The target is a DUF695 domain-containing protein: MFKKLFSKKEPKKYGPTEPIYPGELFEVSEITDDNGFFGFSNINKSYDNYPNKKYFPWWIQVTLELKDIDDRKMPTESEAQILNELEDKIEKFVAEKHKTHFIGRVTQNGFRDIIFYVDQPRFDQDKTNIFFDQIQEIRRINFTMEKDINWNNVSGLIK

The starting design is a 77-residue minibinder: MFVPIALREITKEEMDRLAEILEPHNVFVGPRAELEGGYVGAMVWINAEDEEDLDRIIRIMRENREAMRIIRKGFGQ

All structures and binding effects described here are computed predictions, not measurements.

Does R8K, in a binder loop, improve binding? The arginine forms a salt bridge with target E65, contacts F111 and R140, and hydrogen-bonds through its backbone to N142. No, predicted binding is far worse, and no reliable pose emerges. Lysine keeps the charge, so arginine's reach and broad guanidinium group probably matter.

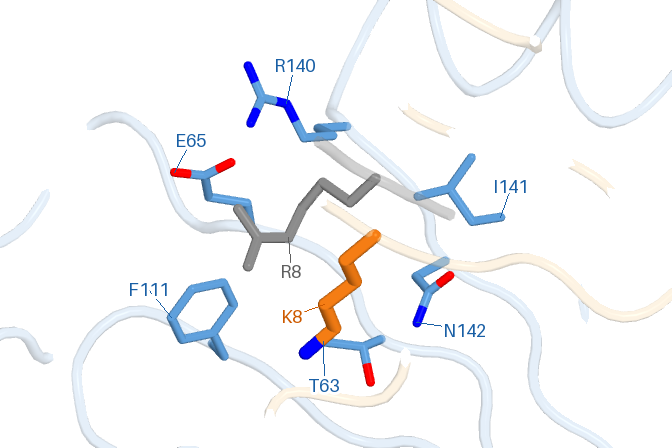
R8K is shown with target E65, F111, R140 and N142, the old side chain in gray, the new in orange and the target residues in blue. Dashes in these pictures mark polar contacts in a single prediction; the description keeps to bonds found in a majority of the models.

Is A6S+R8K a good idea or a bad one? Binder A6 rests against target F132 and pairs its backbone with F143, while R8 engages target E65. A bad one: predicted binding drops steeply. The binder's placement is uncertain, and since R8K alone does the same, serine's effect is unknown.

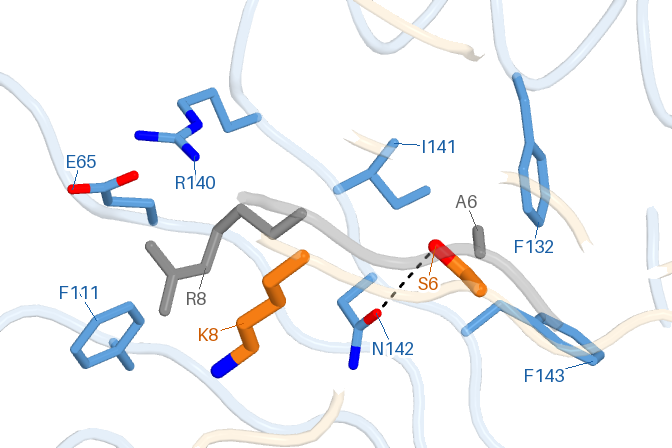
A6S+R8K is shown with target E65, F111, F132 and F143.

Can L35Y+R62M out-bind the starting design? The binder's strand residue L35 touches target R140, and its helix residue R62 forms a salt bridge with target E146. No, it is predicted to fall far short. No dependable pose results, and the two mutations cannot be judged separately.

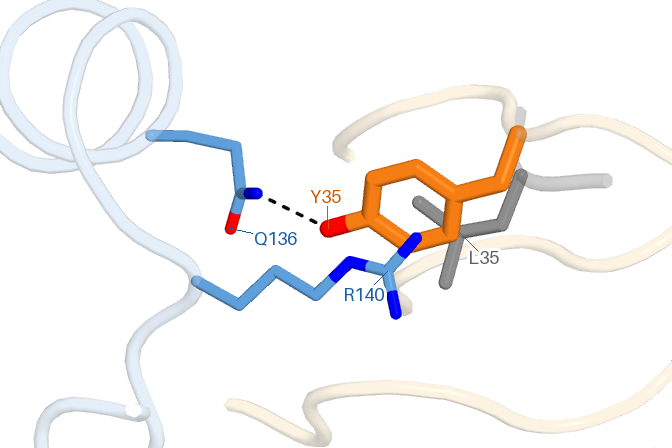
L35Y is shown with target Q136 and R140.

Does M1W compromise binding? M1 opens the binder's first strand, against target R122. No, predicted binding is about the same. The tryptophan touches target P121 as well as R122, but extra contact at this terminus seems to count for little.

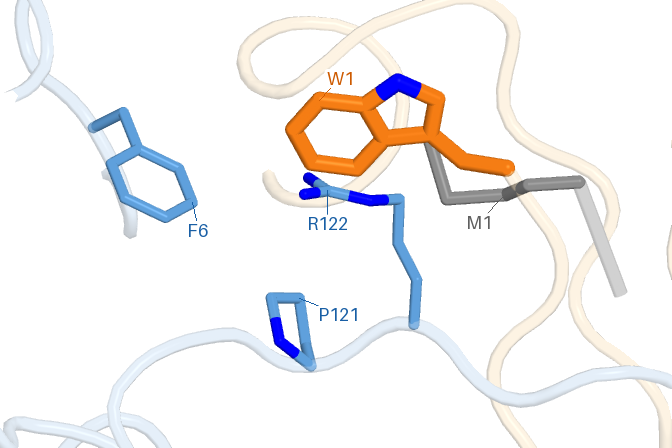
M1W is shown with target F6, P121 and R122.

Does P4L make the binder hold on better? P4, in the first strand, nestles against target F123, T128 and F143. No, modelled binding is much weaker, with no clear placement. This largely aromatic patch may need proline's compact ring or its restraint on the backbone.

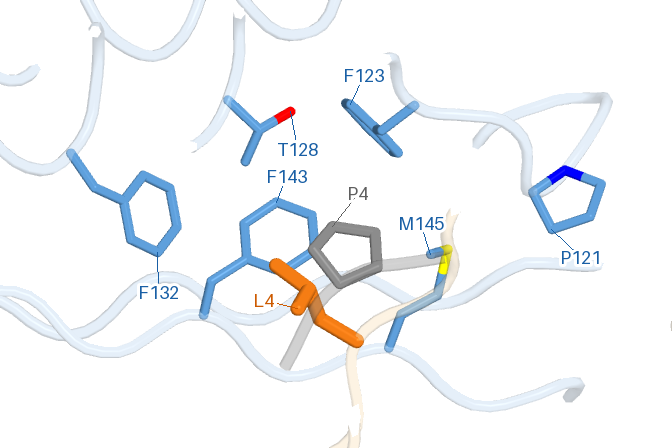
P4L is shown with target F123, T128 and F143.

Is W45V good or bad for binding? W45, in the binder's third strand, covers target F123, Q125, T128 and N129 and hydrogen-bonds to N129. Bad: predicted affinity falls sharply. There is no trustworthy pose to show whether the cause is losing tryptophan or introducing valine.

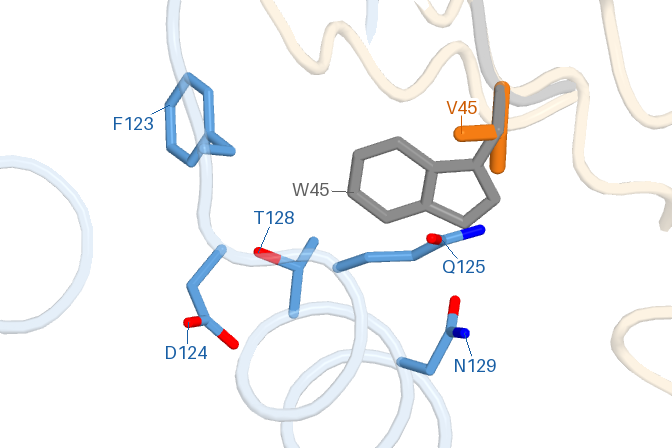
W45V is overlaid on the earlier design's pose, with target F123, Q125, T128 and N129.

Can F2E+L35E beat the best design so far, still the starting one? Binder F2 pairs its backbone with target F123 and leans on Q125, while binder L35 meets target R140. No, it trails by a wide margin in the prediction, and its pose is unresolved. Placing negative charges at two packing positions may be costly, though either mutation could be responsible.

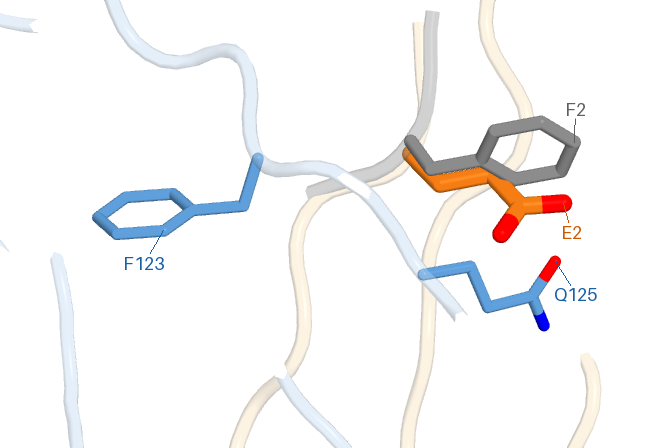
F2E is overlaid on the earlier design's pose, with target F123 and Q125.

Does W45S, replacing the binder's ring against target F123, Q125, T128 and N129, weaken binding? No, predicted binding is essentially intact. Serine makes no lasting contact, but binder F2 gains packing against target F123, D124 and T128, which may compensate. Tryptophan is therefore dispensable, although the contacts do not explain why valine fares so much worse.

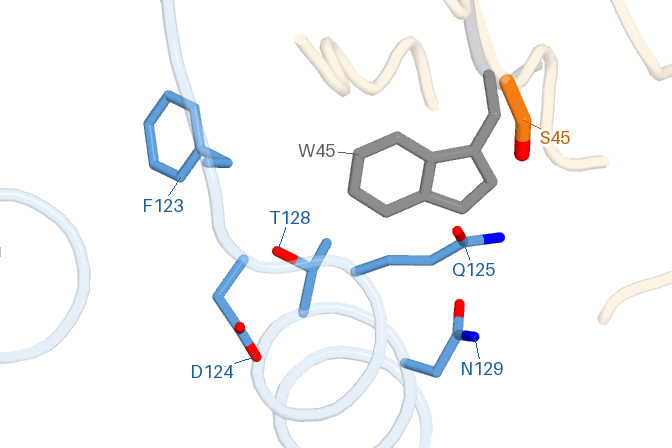
W45S is shown with target F123, Q125, T128 and N129.

Does R62L, which removes the binder's salt bridge to target E146, tighten binding? No, computed binding is far worse, without a convincing pose. Losing the charge pair may contribute, as may placing a greasy side chain in polar surroundings.

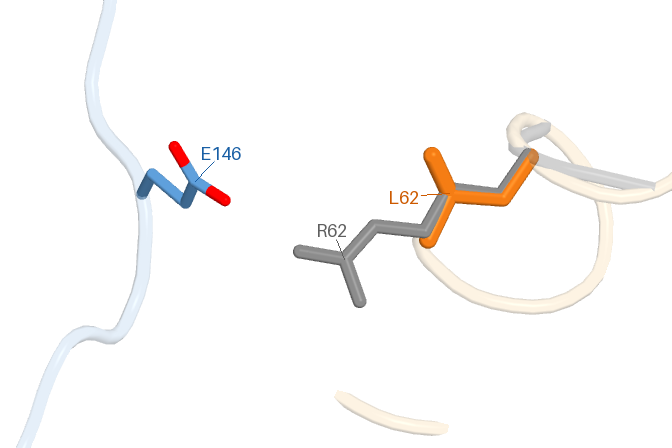
R62L is overlaid on the earlier design's pose, with target E146.

Is V3I+A6S a help or a hindrance? Binder V3 touches target P121, and binder A6 lies against target F132 and F143. A hindrance: expected binding drops heavily, and the placement is unreliable. Extra bulk at position 3 or a hydroxyl beside aromatic rings could be responsible, but this round isolates neither.

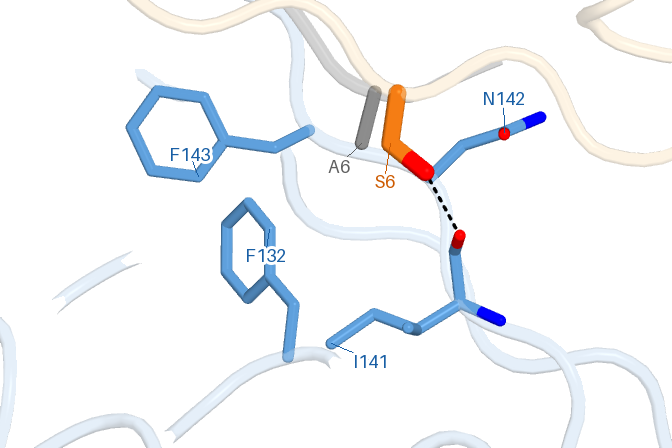
A6S is shown with target F132, I141, N142 and F143.

Can M1Q+E9Q outdo the best design so far? Binder M1 contacts target R122, and the binder's loop residue E9 forms a salt bridge with target R140. No, it is predicted to bind far less well. Without a credible pose, the loss cannot be traced to either glutamine.

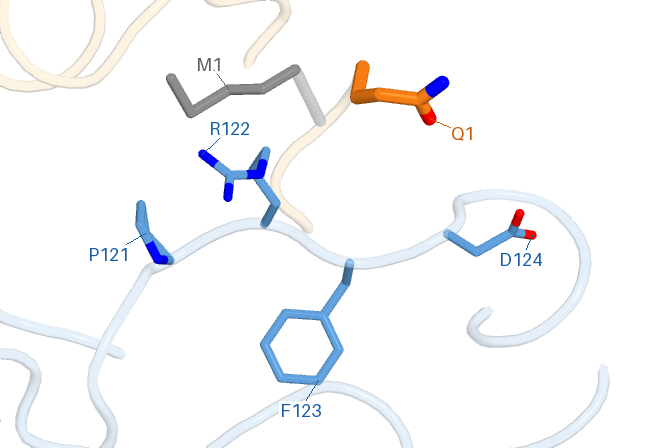
M1Q is overlaid on the earlier design's pose, with target P121, R122 and F123.

Does I58Y harm binding? I58, in the binder's second helix, has no consistent contact with the target. It doesn't; it greatly strengthens predicted binding and is carried forward. The tyrosine meets target W58 and hydrogen-bonds to the backbone of target M145, so its longer reach and hydroxyl probably add an anchor. Binder R62 loses its salt bridge to target E146, suggesting that this pair is not essential.

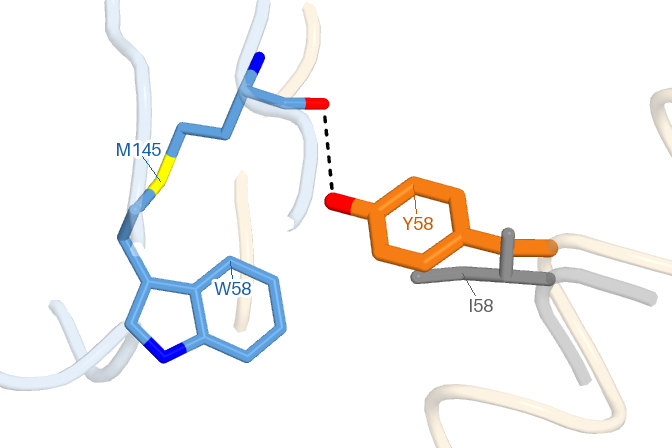
Binder mutation I58Y is shown with target W58 and M145.

Does adding V3W, where the binder's valine touches target P121, improve on the I58Y design? No, modelled binding is much worse. The tryptophan contacts target P121 and M145, and binder A6 picks up target N142, but binder Y58 no longer rests against target W58. The bulky ring probably crowds out that more valuable contact.

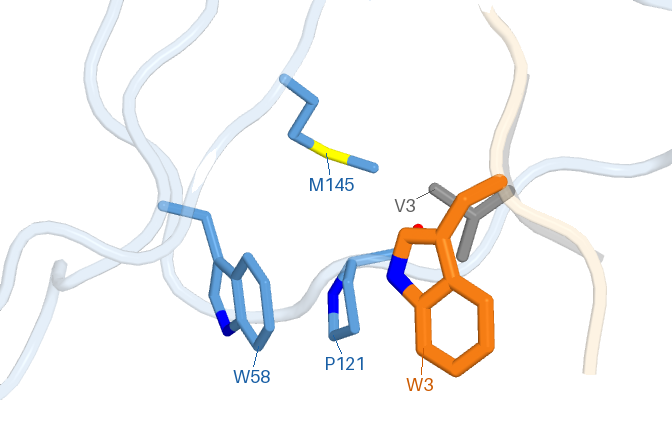
V3W is shown with target W58, P121 and M145.

Is E9T+F75L a good move or a poor one? Binder E9 pairs with target R140 but also lies near the like-charged target E65. F75, in the binder's third helix, contacts target N142 and T144, with a backbone hydrogen bond to N142. A good one: predicted affinity rises, and both mutations are kept. L75 preserves those contacts, while T9 only grazes target R140. Binder A6 and R8 gain packing against target N142, and binder Y58 loses its hydrogen bond. Reduced repulsion or a better leucine fit may explain the gain, but neither is tested alone.

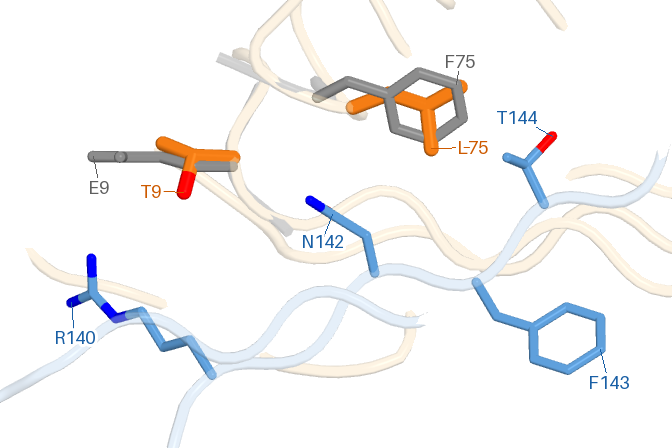
E9T+F75L is shown with target R140, N142 and T144.

Can F2K out-bind the best design so far? Binder F2 lies against target Q125 and shares a backbone hydrogen bond with target F123. Yes, it is predicted to, and the mutation is kept. Lysine retains both contacts and adds a hydrogen bond to Q125, though binder L75 loses its backbone bond to target N142. A long hydrogen-bond donor seems to suit the target's glutamine.

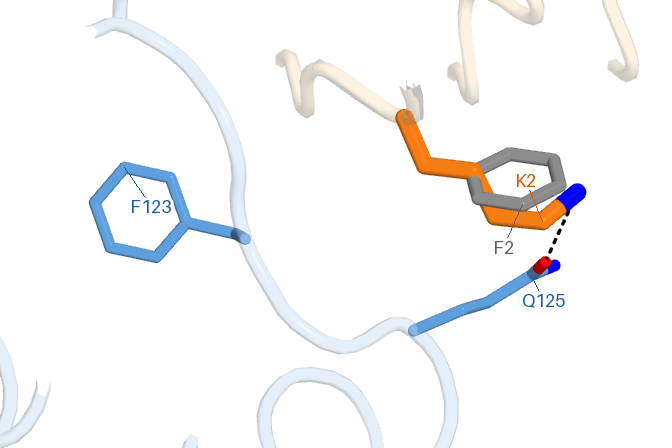
F2K is shown with target F123 and Q125.

Does R17K+Y58E compromise binding? R17, in the binder's first helix, makes no stable target contact, whereas binder Y58 rests on target W58. Yes, predicted binding suffers greatly. Neither new residue holds a contact, the pose shifts, and binder R8 loses a hydrogen bond to target N142. Losing the aromatic contact is the likelier cause, given the I58Y round, although R17K is not tested separately.

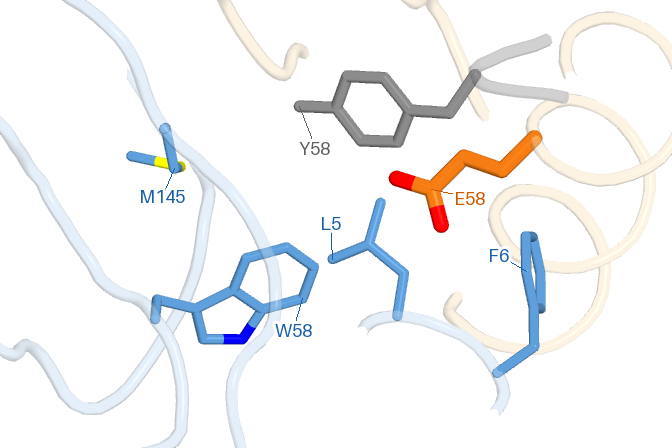
Binder mutation Y58E is shown with target L5, F6, W58 and M145.

The best design overall carries F2K+E9T+I58Y+F75L and is predicted to bind far better than the starting design: MKVPIALRTITKEEMDRLAEILEPHNVFVGPRAELEGGYVGAMVWINAEDEEDLDRIYRIMRENREAMRIIRKGLGQ

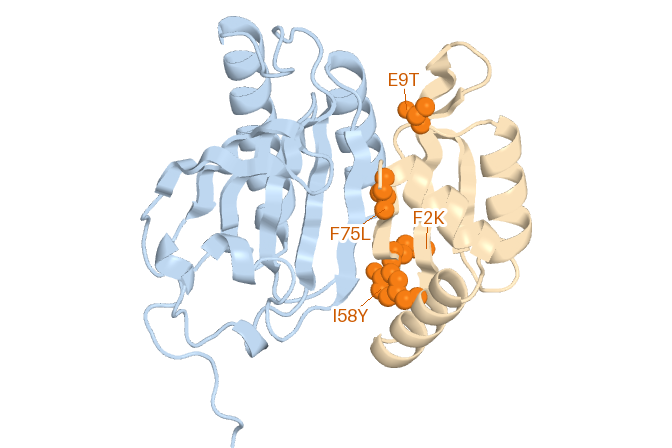
The final complex is shown with the target in pale blue, the binder in pale orange and the side chains that differ from the start as orange spheres.

The predictions favor a binder whose first strand makes backbone hydrogen bonds to target F123 and F143 and keeps its packing side chains compact: valine at position 3, proline at 4 and, less certainly, alanine at 6. Lysine at binder position 2 suits target Q125, and arginine at 8 suits target E65 and F111. The largest predicted gain comes from tyrosine at binder position 58, against target W58. Threonine at 9 and leucine at 75 are favored together, near target R140, N142 and T144.

Binder position 1 accepts methionine or tryptophan, and position 45 accepts tryptophan or serine but not valine. The predictions argue against tryptophan at 3, leucine at 4 or 62, and lysine at 8. Glutamate at 2, 35 or 58 and serine at 6 also look risky, though each appears only alongside another mutation.